# Tuning an antibody Fv against a bacterial response regulator domain

The target is a bacterial protein containing a response regulatory domain, a fold familiar from two-component signalling. The binding site spans helices and neighbouring loops, where aromatic and other nonpolar side chains lie among charged ones.

Target sequence: MSRKVLIVDDDPSIRTLLDDYLIELDFEILHATDGREGWALYRQHSPDLVIADIFMPEMNGLELTEKIKDSDDPPPVMLISGVPLNQTEIEMQQERADGFLEKPYMFWQMKEMINKLLPETASA

Starting Fv, VH and VL: VH: QVQLQESGPGLVKPSETLSLTCSVSGGSISGYFWTWIRQPPGKGLEWVGYISSSGNTDYNPSLKSRITISVAPSKNHFSLELTSMTAADTAVYYCARYDAVYGIGFDYWGQGTLVTVSS VL: DIVMTQSPVSLPVTPGEPASISCNSSQSSSKRKRILPLDWYLQKPGQSPKLMIYLVSRRAFGVPDRFSGSGSGTDFTLKISRVEAEDVGVYYCMQSKEPPPTFGPGTRVDIK

Predicted starting complex, target first:
Amino acid sequence: MSRKVLIVDDDPSIRTLLDDYLIELDFEILHATDGREGWALYRQHSPDLVIADIFMPEMNGLELTEKIKDSDDPPPVMLISGVPLNQTEIEMQQERADGFLEKPYMFWQMKEMINKLLPETASA
Amino acid sequence: QVQLQESGPGLVKPSETLSLTCSVSGGSISGYFWTWIRQPPGKGLEWVGYISSSGNTDYNPSLKSRITISVAPSKNHFSLELTSMTAADTAVYYCARYDAVYGIGFDYWGQGTLVTVSS
Amino acid sequence: DIVMTQSPVSLPVTPGEPASISCNSSQSSSKRKRILPLDWYLQKPGQSPKLMIYLVSRRAFGVPDRFSGSGSGTDFTLKISRVEAEDVGVYYCMQSKEPPPTFGPGTRVDIK
């Protein structure tokens, strides 16, 4: 059974790359272009993993993580950043997010993080 | 636009340390993996290792104990040190940029510099 | 390390005819996939390698549409629909699915 991943990133090229990576790993993929859409799709589809860029217009990835983690039985949330975080952002990411990748990252780094967050593929 | 240029000695004695620098012009150093790749004469390509502008490295396990890759972001340079050189290390050494953010691969390469290990 | 192999080792071609180069990885997949972080590079005589195809099938900037890539699992193919004289050189595939990235041994394309 394919597990669902919600990708939240305002860059269409990044969404396309992650699409390719996650199809390689046998995921069904949902796309959101900002945090507000990400929250709506999260509630509608109950994804098994959320991958969100921290820096987005509207609701950023830290705010989205907070809302998801306040829900019942929340999935793992992985945050991605293309820029260094300030101390406040680091504390928020470390406190609530389940994983973090700094850009740039290789496919194997993405795969390794996903396996850490969703170990069911490793337990088979 | 983006240009990479290797510099360093073309001849190294056995057991000595190779030191190469790659200068980057015409583009940002951040957001990429800055990579060394080598090619022994008449042979194929071997990935040596990379560094990001923030200093994150990864090295080929076959060479890892002998490699140091460093970056000087303010100068748009990155460098390779490879210790304990032997004849097997004779190769053309390339620097290259890897665009992992968009998954493009090695989109810019230097012209390469031949390094010969000779007594 | 993932070992990449290529066939043929040498491919003599006639201008205007199609050409096909195979690349295979040592790590097998239990599922057929069309997408793998797999690149193709062309090294013309006396030059640095040049990126031709990335992510199995995407053409790099400025690469003519006579070049196409395909494949899944462990088997990948680069095709040239009509070979031109400037296409001669050594073609390398490279995987970046697992560290370290590894290149195939190369396929030499030459005019007959």

The structures and binding outcomes here are all predictions, with no experimental measurements behind them. Numbering runs sequentially along each chain and follows no antibody scheme. Binder residues carry a VH or VL label, and the rest belong to the target. Each step mutates the best design so far, called the baseline, and is compared with it.

## 1. VH p.Tyr50Gln + p.Gly103Met + VL p.Ser96Tyr + p.Pro99Ile

Predicted affinity falls sharply, and the baseline stays. In the starting design, VH Tyr50 in CDR-H2 lies against Met106 and Trp108, and VL Pro99 also meets Trp108. VH Gly103 and VL Ser96 only graze the target. The variant cannot be placed reliably, but removing two rings beside Trp108 while enlarging two small residues may spoil the fit.

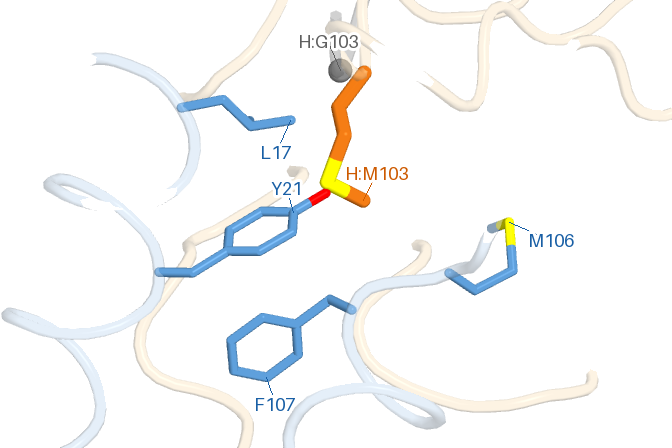
VH p.Gly103Met is laid onto the baseline pose near Leu17, Tyr21, Met106 and Phe107, with the old residue gray, the new one orange and the target blue. These views use one predicted model apiece and draw its polar contacts as dashes; the description keeps to bonds found in a majority of the models.

## 2. VH p.Asp58Asn + p.Tyr102Leu + VL p.Ile35Leu + p.Lys97Tyr

This set is predicted to impair binding and is dropped. VH Tyr102 in CDR-H3 hydrogen-bonds to Asp11 and rests on Ser13 and Ile14. Leucine, with no hydroxyl and less reach, keeps only Ser13. Tyrosine at VL 97 trades a salt bridge with Glu24 for packing and a hydrogen bond with Lys111. The other two positions have little target contact. Elsewhere, VH Val101 and VL Leu55 lose their packing, so the losses probably outweigh the gains.

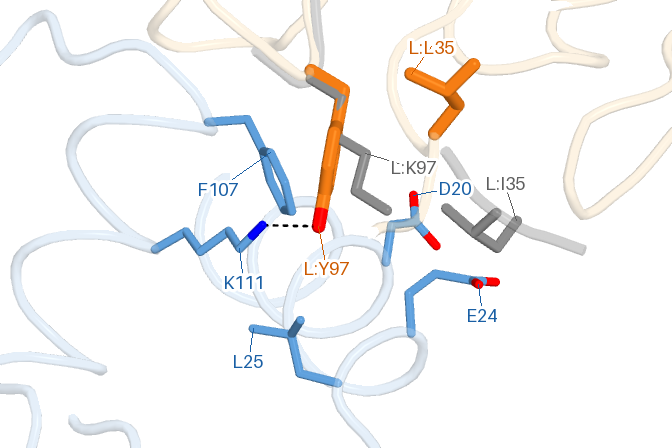
VL p.Lys97Tyr + p.Ile35Leu are shown with target Asp20, Glu24, Phe107 and Lys111.

## 3. VL p.Lys33Ser + p.Leu55Ile + p.Ser96Arg + p.Pro99Arg

These mutations are predicted to destabilize the complex severely, and none is kept. In the baseline, VL Leu55 in CDR-L2 covers Leu17, while VL Ser96 and VL Pro99 in CDR-L3 face the nonpolar stretch from Met106 to Trp108. Two long, charged arginines would plausibly be costly to bury there, though no dependable structure is available to check.

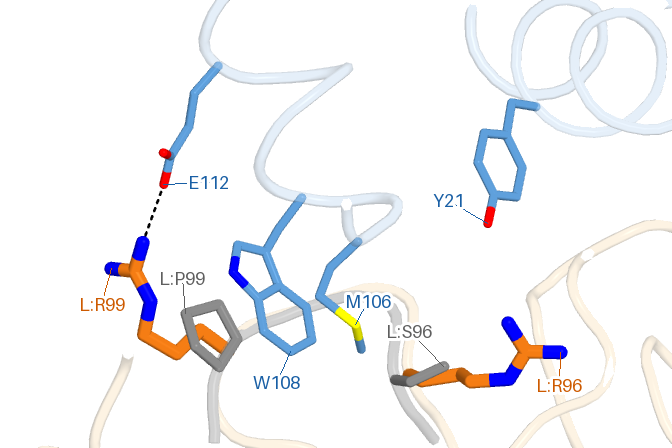
VL p.Ser96Arg + p.Pro99Arg appear with target Tyr21, Met106, Trp108 and Glu112.

## 4. VH p.Asp58Met + p.Gly103Tyr + VL p.Leu36Met + p.Glu98Met

A large fall in predicted affinity leaves the baseline in place. Methionine cannot reproduce the salt bridge from VL Glu98 to Lys111, and the change at VL Leu36 alters a side chain resting on Glu24. VH Gly103, near Leu17 and Tyr21, again gains bulk and may lack room for it. How this variant would sit on the target is uncertain.

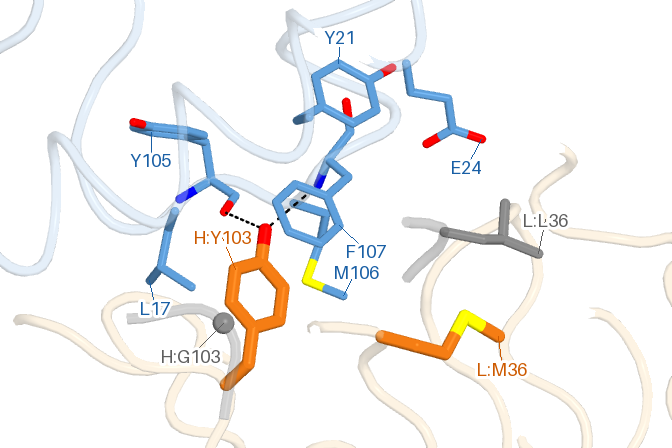
VH p.Gly103Tyr + VL p.Leu36Met are drawn with target Leu17, Tyr21, Glu24 and Tyr105 to Phe107.

## 5. VH p.Phe33Tyr + p.Ala100Arg + VL p.Ile35Tyr + p.Lys97Met

The combination is predicted to impair binding greatly and is set aside. VH Phe33 in CDR-H1 normally lies across Pro104, Tyr105 and Met106, which VH Ala100 also brushes. An added hydroxyl and an arginine may crowd this patch, while methionine at VL 97 removes the charge that paired with Glu24. Without a trustworthy pose, these remain inferences.

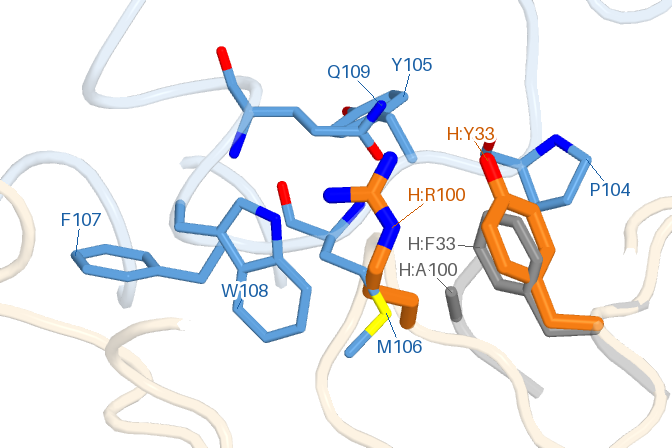
VH p.Ala100Arg + p.Phe33Tyr are laid onto the baseline pose beside target Pro104 to Gln109.

## 6. VL p.Ile35Thr + p.Ser96Leu

Predicted affinity falls steeply, so the pair is discarded. Before and after, VL 35 only skims Glu24, and VL 96 skims Met106, Phe107 and Trp108. The contacts do not explain the loss.

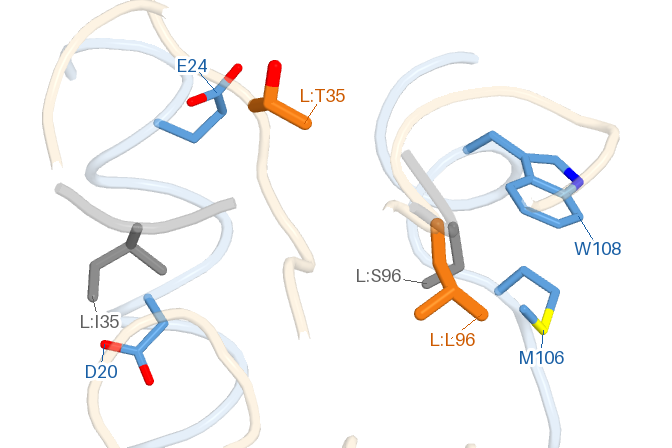
VL p.Ser96Leu + p.Ile35Thr are shown with target Asp20, Glu24, Met106 and Trp108.

## 7. VH p.Ser54His + VL p.Ser96Phe

This pair is predicted to destabilize the complex, and the baseline holds. Both larger residues gain contacts: VH His54 meets Glu102 and hydrogen-bonds to the Lys103 backbone, and VL Phe96 presses on Met106. However, VL Glu98 loses its salt bridge to Lys111, and VL Pro101 stops packing against Trp108. Making room for the phenyl ring may displace the rest of CDR-L3.

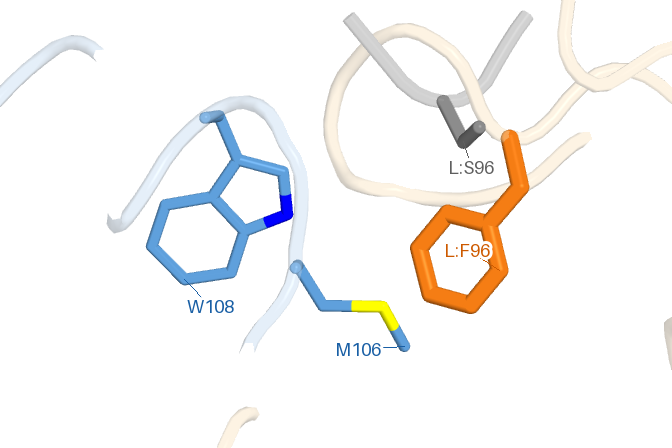
VL p.Ser96Phe appears beside target Met106 and Trp108.

## 8. VH p.Asp58Asn + VL p.Lys97Asp

Predicted affinity rises, and both mutations enter the baseline. Reversing the charge at VL 97 switches its salt bridge from Glu24 to Lys111, which VL Glu98 releases. VL Asp97 stays against Phe107 and adds a backbone hydrogen bond to Lys111, while VL Leu36 gains packing with Tyr21. VH 58 remains in faint contact with Trp108, so the VL change is the likelier cause, although it is not tested alone.

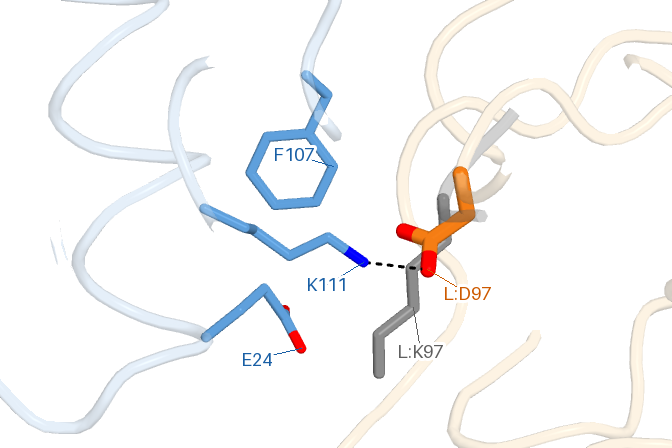
VL p.Lys97Asp is drawn with target Glu24, Phe107 and Lys111.

## 9. VH p.Gly31Met + p.Phe33Tyr + p.Tyr98Trp + VL p.Asp97Pro

Together these are predicted to impair binding severely, and they are left behind. Proline removes the acid that pairs with Lys111 and constrains the CDR-L3 backbone. The VH mutations all add bulk along Pro104 to Met106. Either effect could matter, but the modelled complex is too uncertain to tell.

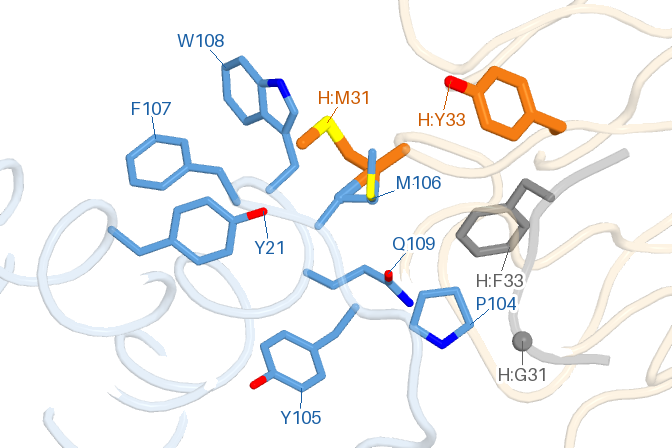
VH p.Phe33Tyr + p.Gly31Met are shown with target Tyr21 and Pro104 to Gln109.

## 10. VH p.Asn56Tyr + VL p.Pro37Trp

Predicted affinity falls a long way, and the step 8 baseline stands. VL Pro37 in CDR-L1 sits against Phe107, and VH Asn56 is just within reach of Glu102. No convincing pose emerges for the variant. Tryptophan may be too large for the space by Phe107, though the new tyrosine could share the blame.

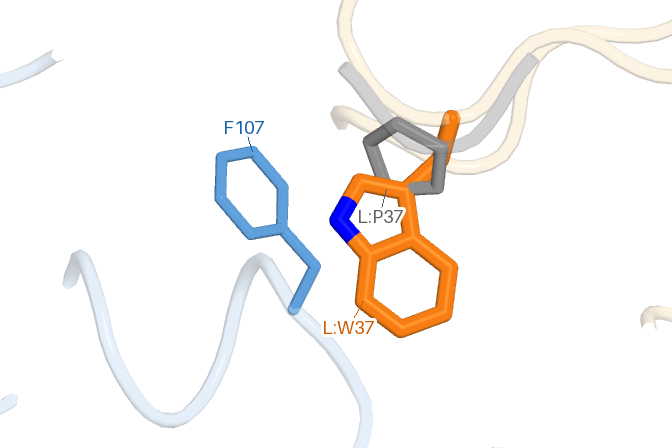
VL p.Pro37Trp appears next to target Phe107.

## 11. VH p.Tyr98Asp + p.Val101Thr

These CDR-H3 mutations are predicted to stabilize the complex and are carried forward. Threonine resembles valine in shape but is more polar. VH Thr101 keeps contact with Lys103, exchanges Pro104 for Tyr105 and hydrogen-bonds to the Tyr105 backbone. The shorter VH Asp98 largely lets go of Met106, which VH Ala100 now covers.

Farther away, VH Ser52 reaches Pro104 and VL Lys33 meets Glu24, while VL Leu36 loses its packing. The gain may reflect this wider resettling as well as the new bond.

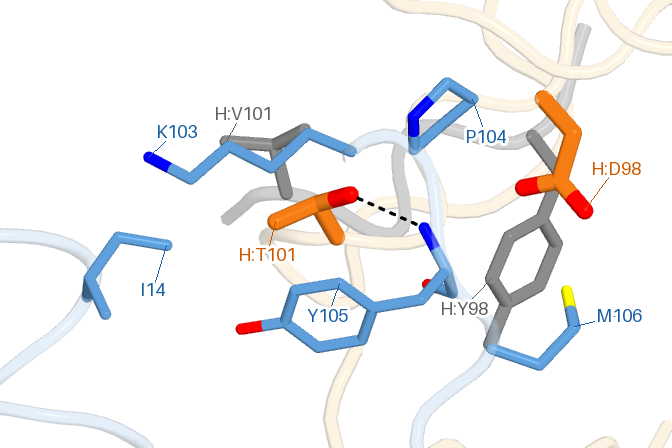
VH p.Val101Thr + p.Tyr98Asp are drawn with target Ile14 and Lys103 to Met106.

## 12. VH p.Tyr32Trp + VL p.Ser30Gly

The result is a sharp fall in predicted affinity, and neither mutation stays. VH 32 only brushes Pro104 with either ring, and VL 30 loses a faint contact with Lys111. VL Arg34 replaces VL Lys33 against Glu24. Such small shifts leave the large drop unexplained.

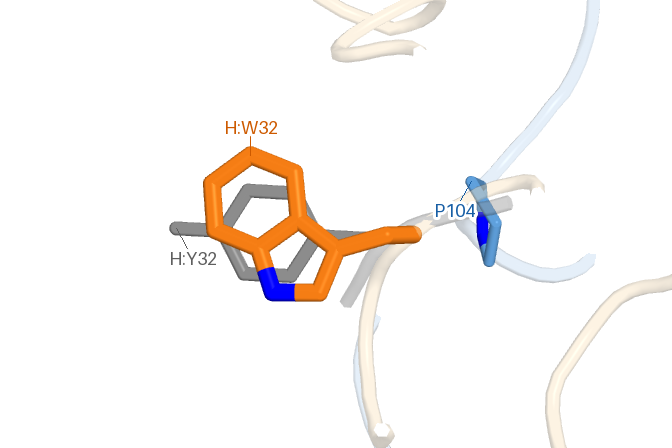
VH p.Tyr32Trp is shown beside target Pro104.

## 13. VH p.Thr101Lys + VL p.Asp97Glu

This variant is predicted to destabilize the complex strongly, so the step 11 baseline remains. VH Lys101 reaches Ile14 but gives up Tyr105 and brings a positive charge close to target Lys103, probably causing repulsion. The longer VL Glu97 retains the salt bridge to Lys111 but loses the backbone hydrogen bond. The packing gained elsewhere in step 11 also disappears.

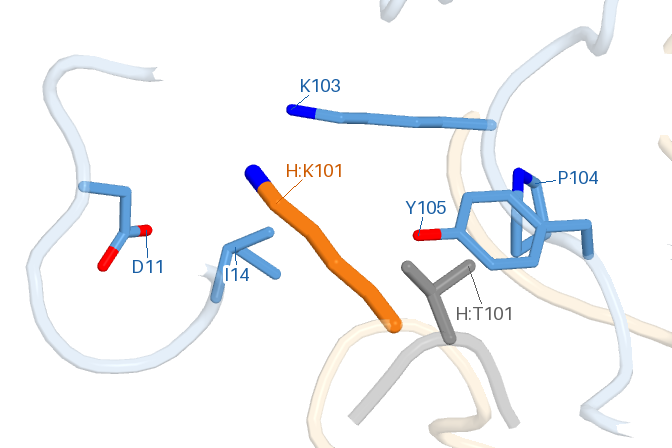
VH p.Thr101Lys appears with target Asp11, Ile14 and Lys103 to Tyr105.

## 14. VH p.Ser53Ala + p.Phe106Leu + VL p.Arg32Ser + p.Pro37His

This set is predicted to improve binding and becomes the baseline. VL His37 keeps the Phe107 contact and adds packing and a hydrogen bond with Tyr21. Its compact, polar ring may fit where tryptophan cannot. VL Ser32 exchanges a salt bridge with Asp26 for a hydrogen bond to Glu24. VL Arg34 and VL Leu36 also settle against Glu24, the latter regaining Tyr21.

In return, VH Thr101 loses its Tyr105 hydrogen bond and Lys103 packing, and VH Ala100 slips off Met106. Neither mutated VH residue contacts the target steadily, though indirect contributions are possible.

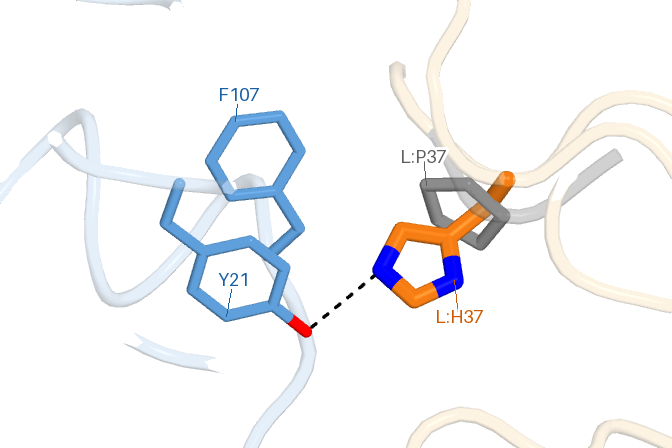
VL p.Pro37His is drawn with target Tyr21 and Phe107.

## The resulting design

Step 14 gives the best design overall, with a confidently modelled interface and predicted affinity far above the start. It carries VH p.Ser53Ala + p.Asp58Asn + p.Tyr98Asp + p.Val101Thr + p.Phe106Leu and VL p.Arg32Ser + p.Pro37His + p.Lys97Asp.

Final Fv: VH: QVQLQESGPGLVKPSETLSLTCSVSGGSISGYFWTWIRQPPGKGLEWVGYISASGNTNYNPSLKSRITISVAPSKNHFSLELTSMTAADTAVYYCARDDATYGIGLDYWGQGTLVTVSS VL: DIVMTQSPVSLPVTPGEPASISCNSSQSSSKSKRILHLDWYLQKPGQSPKLMIYLVSRRAFGVPDRFSGSGSGTDFTLKISRVEAEDVGVYYCMQSDEPPPTFGPGTRVDIK

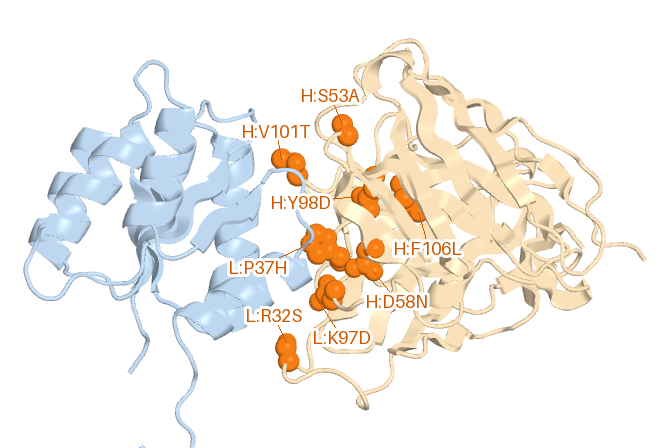
The whole final complex shows the target in pale blue and the binder in pale orange, with side chains that differ from the start as orange spheres.

## What this target wants from a binder

The predictions favor ring side chains over the nonpolar stretch from Pro104 to Trp108, supplied by VH Phe33, VH Tyr50, VL Pro99 and VL Pro101. They also favor leucines at VL 55 and VL 36 against Leu17 and Tyr21, and a modest polar ring at VL 37 spanning Tyr21 and Phe107.

Around that core, the preferred design matches the target's charges. VL Asp97 and VL Glu98 face Lys111, with the salt bridge back on VL Glu98 in the final model. VL Arg58 pairs with Asp20 and VL Arg34 with Glu24. The hydroxyl-bearing VH Tyr102, VH Ser54 and VL Ser32 hydrogen-bond to Asp11, Glu102 and Glu24, respectively.

The predictions disfavor variants with more bulk at VL Ser96 or VH Gly103, tyrosine at VH 33, tryptophan at VL 37, replacements for VL Ile35 or VL Pro99, or a positive charge beside Lys103. Every step changes several residues, so these are patterns across combinations, and no single mutation's effect is established.